# Tuning a minibinder against a GNAT family protein

Target, a GNAT family protein from Betaproteobacteria: MNIRRLLVSDAPAVQALRLAGLLEAPTAFGSSHEEEKDWPTSVVATLLQHGVDLAFFGAFRAQSLIGAVAFDRERVTHRSHKGLIWGMYVLPDYRSMGVARALLAHLLAFAADVPGVRQLNATVNSGNAIALRLFESFGFRAFGVEPDAMFIAGQFHSETHLCLHLSSTSTR

Starting binder, 65 residues: KKHTRKARKMLKLHAPNQKVEKAIKKLEDAAGKDAEKRKAVKELADKLSYIYFEKVRAIAMEGYR

Predicted structure:
Amino acid sequence: MNIRRLLVSDAPAVQALRLAGLLEAPTAFGSSHEEEKDWPTSVVATLLQHGVDLAFFGAFRAQSLIGAVAFDRERVTHRSHKGLIWGMYVLPDYRSMGVARALLAHLLAFAADVPGVRQLNATVNSGNAIALRLFESFGFRAFGVEPDAMFIAGQFHSETHLCLHLSSTSTR
Amino acid sequence: KKHTRKARKMLKLHAPNQKVEKAIKKLEDAAGKDAEKRKAVKELADKLSYIYFEKVRAIAMEGYR
């Protein structure tokens, strides 16, 4: 398994993986398959070409993309010290093999070198104990639960908000 | 038949950008090997690409916060 930053040439694979996730695990996403299924692939390519404040990381088995995650720095001046983590997804056949852990570790290493970013925020469906434990194992702390954050297939879902403060004692 | 608001916003953004990309290509062709003209076209293209990127990102991020 290899973890690397995703490039413009990866856009078709990135789009396919995301659409698969939106179908397979809709409760893990704020967007729906219907909202994204008709996006031109060049839109996804556009998201991949600007990596200063937005970076996607992928896990590959051989030449196949099997999981991904995004780091996205907040653009608003008063929030620009914050990085968002979103789009974490691993194909079902590759779960419980350390893929999500490896992706998050890679993202954290990248974020530590982004000048001015001092914290990372993530949001997880409160019913996803595996994802919650994963983030907590990296030192993320839950700081709130948003009731009724999503309404999917007739059911309300809460979201847990987590934060990791990046060490000020690091070389950055 | 039915398009969501987010899907419609993305489609409405994409089509005009294709026209911009075509216009940039024409400017690149007109600049030929002129180093100064090529630099000016590249600077314009980079600015327009970043503006488009920010709009795409904003739509893509709807529902993540």

The site combined a largely hydrophobic stretch of the target (W39, P40, V43, T46, L47), strand residues L54, D72 and W86, and polar neighbours including E35, H50 and R75. The binder's first helix lay against W39, P40 and V43, while its second ran past T46 and L47 toward D72 and W86. All structures and binding effects here were computed, and none was measured in a laboratory.

## Round 1: S49A and F53W

Together, S49A and F53W were expected to reduce affinity. In the second helix, S49 had hydrogen-bonded to target Q49, and F53 had rested against target T46, L47, H50 and L54. The variant could not be placed reliably. The missing hydroxyl or the bulkier ring may have been responsible.

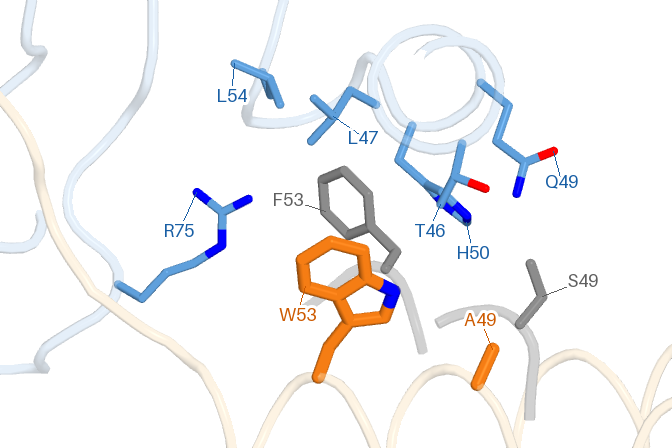
F53W and S49A overlaid on the earlier pose near target T46, L47, Q49 and H50, with old side chains gray, new ones orange and target residues blue. Dashes in these pictures mark polar contacts in a single prediction; the text counts only contacts that most of the models share.

## Round 2: K2E and M10L

The swaps K2E and M10L were expected to give a weaker binder. No dependable binding position emerged. K2 had lacked a steady partner, whereas M10 had lain against target W39 and V43. Branched leucine may have fitted there less well than flexible methionine, though the charge reversal could also have mattered.

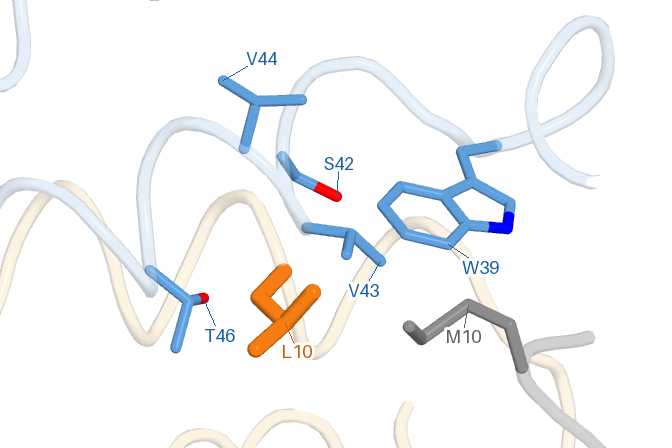
M10L overlaid on the earlier pose beside target W39 and V43.

## Round 3: F53Q

F53Q was expected to enhance affinity, and it became the best design so far. Glutamine kept the contact with target T46 but gave up L47, H50 and L54. A polar side chain may have suited this partly polar edge. Elsewhere, binder R65 no longer sat near the like-charged target R79, which may also have helped.

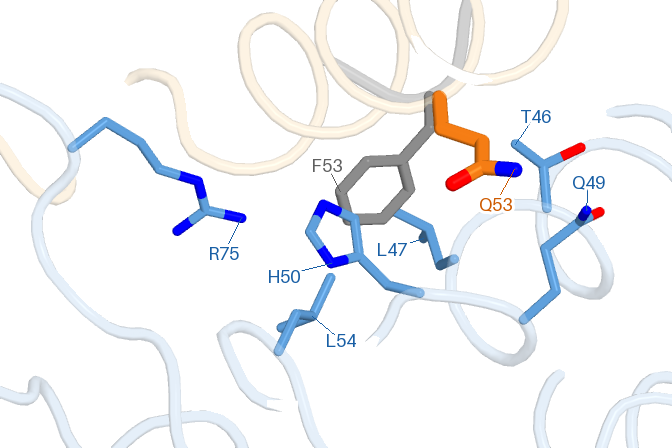
F53Q among target T46, L47, H50 and L54.

## Round 4: H3Y and Y64H

A stronger binder was expected from H3Y with Y64H, and both were carried forward. At the N-terminus, tyrosine still touched target D38 but lacked histidine's hydrogen bond to it. Near the C-terminus, H64 lay against target W86, as Y64 had. These contacts did not explain the gain or single out either swap.

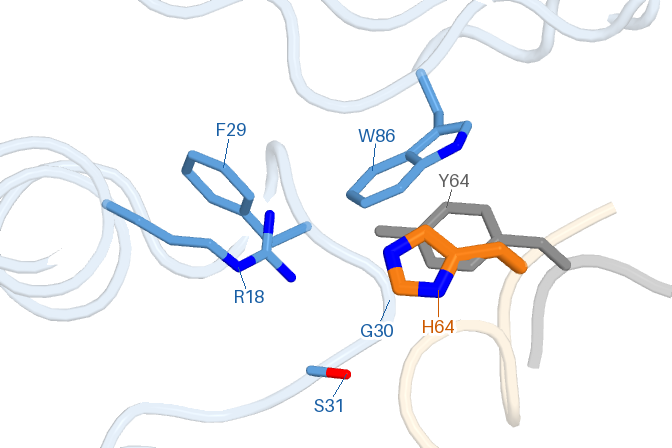
Y64H near target R18, G30 and W86.

## Round 5: Q53K and A60L

Combining Q53K with A60L was expected to reduce affinity. Lysine reached target L47 and L54 and hydrogen-bonded to the backbone of target Q49. A60 had nestled against target W39 and L47, whereas leucine met W39 and W86. Placing a charge beside hydrophobic residues, or crowding alanine's space, may have outweighed the new contacts.

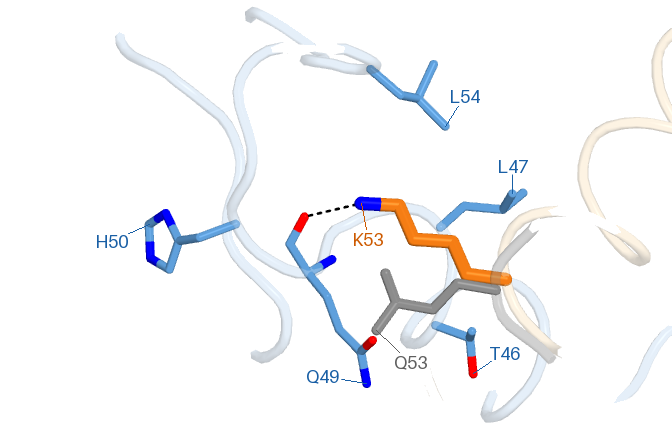
Q53K beside target T46, L47, Q49 and L54.

## Round 6: R38G and A60L

With R38G and A60L, the design was expected to be a much weaker binder. Its placement on the target became uncertain. Binder R38 had made no lasting target contact, but glycine tends to destabilize helices and may have loosened the second one. Leucine at 60 again had a partner swap, so its share was unclear.

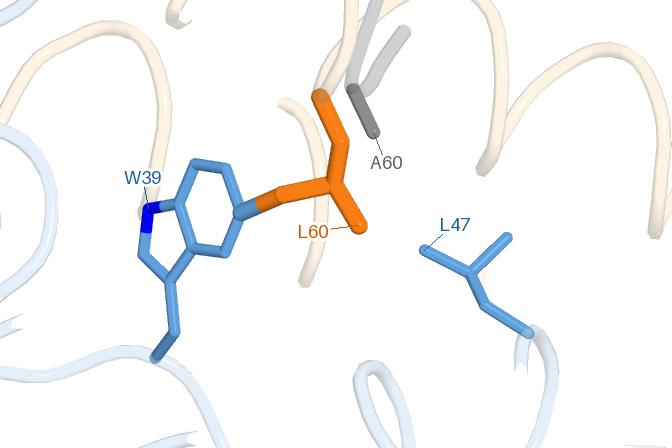
A60L beside target W39 and L47.

## Round 7: Q53K and R57L

Q53K plus R57L was expected to reduce affinity sharply. The model found no convincing arrangement for the complex. Q53 had touched target T46 and Q49, and R57 had formed a salt bridge with target D72. Leucine cannot make that charge pair, a plausible cost, although the lysine may have contributed.

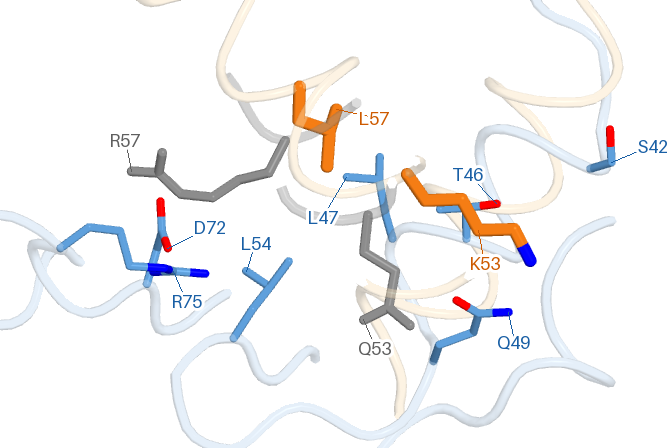
R57L and Q53K overlaid on the earlier pose near target T46, Q49, D72 and R75.

## Round 8: P16A and V20I

P16A and V20I were expected to enhance affinity greatly, making this the best design so far. Neither first-helix position touched the target steadily before or after, though binder A7 gained a contact with target E35. The benefit was probably indirect: alanine restores the backbone NH that proline lacks, and isoleucine may have improved the binder's internal packing.

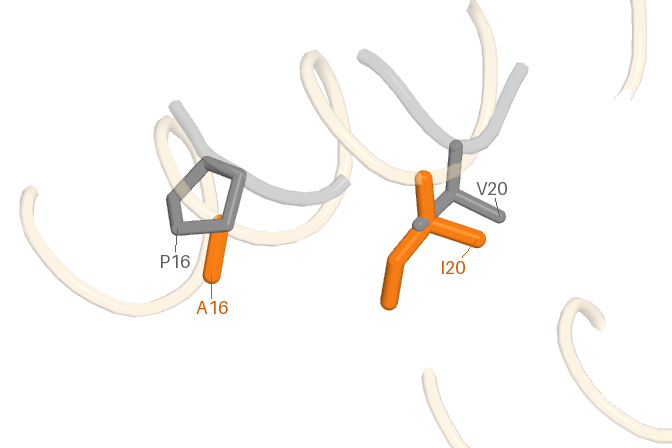
P16A and V20I, with no target residue close enough to be drawn.

## Round 9: Q53F

Restoring phenylalanine with Q53F was expected to leave affinity about the same, so glutamine stayed. The ring regained packing on target L47, H50 and L54, but the hydrogen bonds from binder Q53 and E54 to target H50 disappeared. These changes may have cancelled out. Glutamine's advantage in round 3 seemed to depend on the rest of the design.

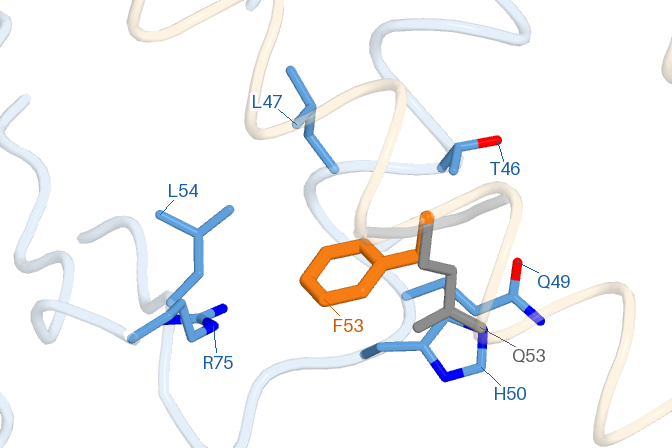
Q53F among target T46, L47, H50 and L54.

## Round 10: A7I and A60Y

A far weaker binder was expected from A7I with A60Y. Isoleucine touched target E35, as alanine had. Tyrosine kept target W39 and L47, added W86 and hydrogen-bonded to target R18. However, binder K6 lost its packing on E35, and binder H64 left target G30. One or both larger side chains may have wedged the surfaces apart.

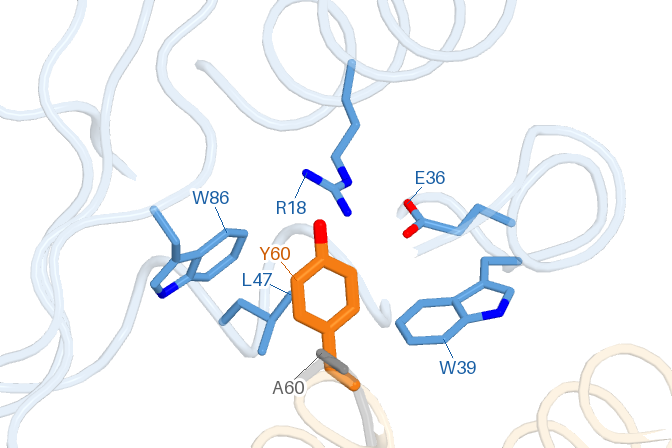
A60Y among target R18, W39, L47 and W86.

## Round 11: L11V and E54D

Shortening two side chains with L11V and E54D was expected to reduce affinity substantially. Valine lost leucine's contact with target P40 and only grazed D38. Aspartate kept the salt bridge to target R75 but lost both packing and a hydrogen bond with target H50. Reach may have mattered at either position, and new contacts from binder R57 did not compensate.

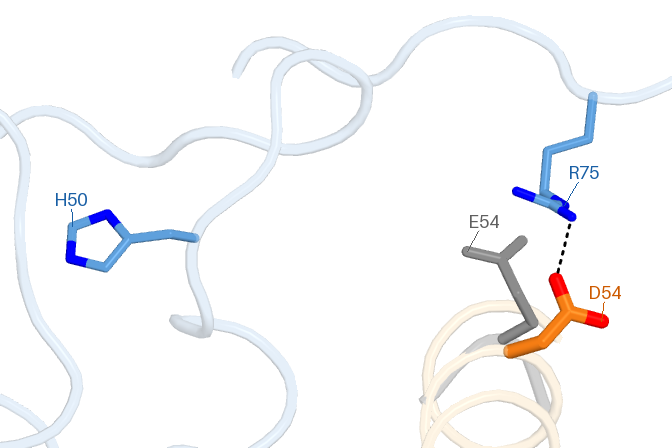
E54D beside target H50 and R75.

## Round 12: M10D

On its own, M10D was expected to give a much weaker binder. Methionine had covered target W39 and V43, and the variant had no trustworthy bound position. Burying a short, charged side chain on such a hydrophobic patch probably cost both packing and hydration.

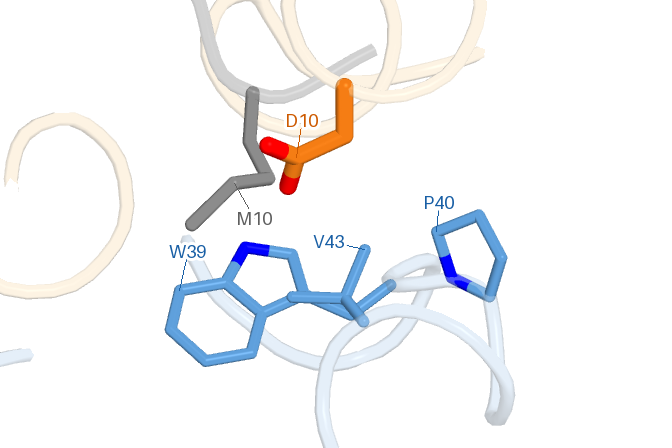
M10D beside target W39, P40 and V43.

## Round 13: M61L and R65T

Essentially unchanged affinity was expected from M61L with R65T, and neither was kept. Leucine preserved methionine's contacts with target D72 and W86. The terminal arginine had only brushed target T123, while threonine settled against W86. Both positions appeared to have some latitude, unless opposing effects had balanced.

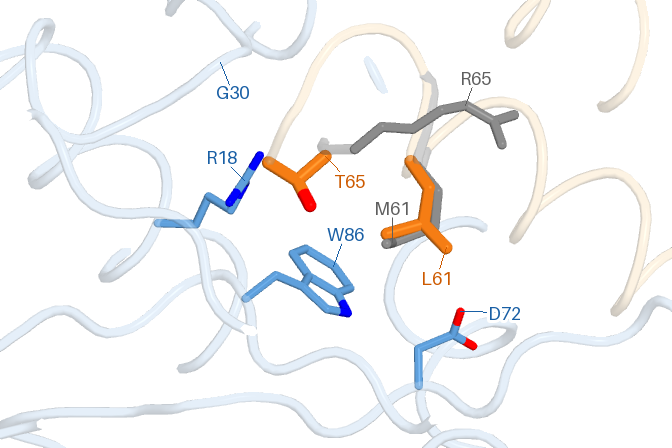
R65T and M61L near target D72 and W86, with the old binder overlaid on the new pose.

## Round 14: Y52W

Y52W was expected to reduce affinity. Tyrosine had rested on target T46, but tryptophan hardly reached it, and binder A7 lost its contact with target E35. The larger ring may have sat awkwardly and nudged the binder out of position.

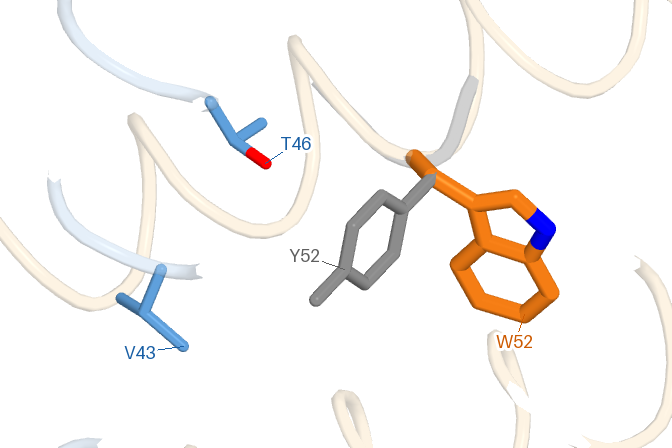
Y52W near target V43 and T46.

## Round 15: L11I and M61W

The pair L11I and M61W was expected to make a weaker binder. Like valine, isoleucine lost target P40 and merely skimmed D38, suggesting that branching next to the backbone suited position 11 poorly. Tryptophan added a hydrogen bond to target D72 and packing on L84, but binder H64 lost target G30. Either swap could have caused the decline.

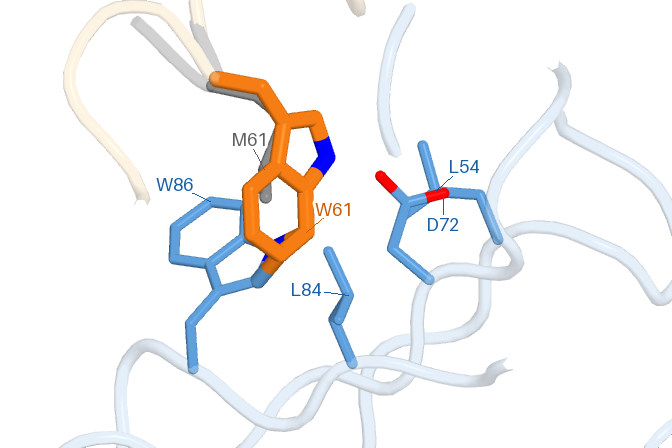
M61W among target L54, D72, L84 and W86.

## Round 16: R57G

A large reduction in affinity was expected from R57G alone. Arginine had paired with target D72 and lain along target H50, L54 and R75. Glycine lost all of these and scarcely touched L47, while binder Q53 and E54 lost their hydrogen bonds to H50. Arginine's interactions apparently outweighed any repulsion from R75, though glycine may also have weakened the helix.

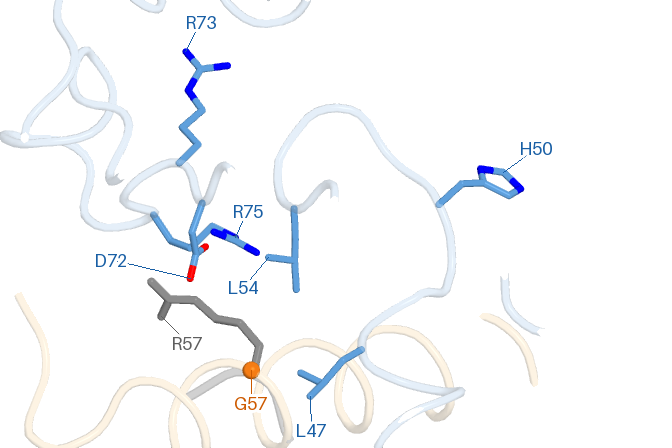
R57G near target H50, L54, D72 and R75.

## What the predictions favor

The best design overall came from round 8 and carried H3Y, P16A, V20I, F53Q and Y64H. It was expected to be a much stronger binder than the starting design, and its interface was modelled with confidence.

Final sequence: KKYTRKARKMLKLHAANQKIEKAIKKLEDAAGKDAEKRKAVKELADKLSYIYQEKVRAIAMEGHR

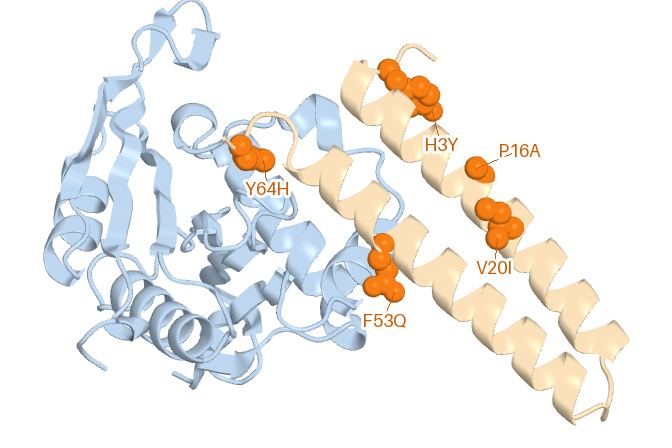
The whole final complex, with the target pale blue, the binder pale orange and side chains that differ from the start shown as orange spheres.

The predictions favor methionine at binder position 10, covering target W39 and V43, and arginine at 57, pairing with target D72. Single swaps gave the clearest support for these anchors and for tyrosine over tryptophan at 52, against target T46.

Paired swaps gave more tentative support to leucine at 11 on target P40, glutamate at 54 reaching target H50 and R75, and a small alanine at 60 against target W39 and L47. Position 53 accommodated glutamine or phenylalanine, and 61 took methionine or leucine beside target W86. Away from the interface, the predictions favor alanine at 16 together with isoleucine at 20.

They disfavor charge on the hydrophobic patch, glycine in the second helix, shorter side chains at 11 and 54, and added bulk where the surfaces already met. Extra contacts alone were no guarantee of stronger predicted binding.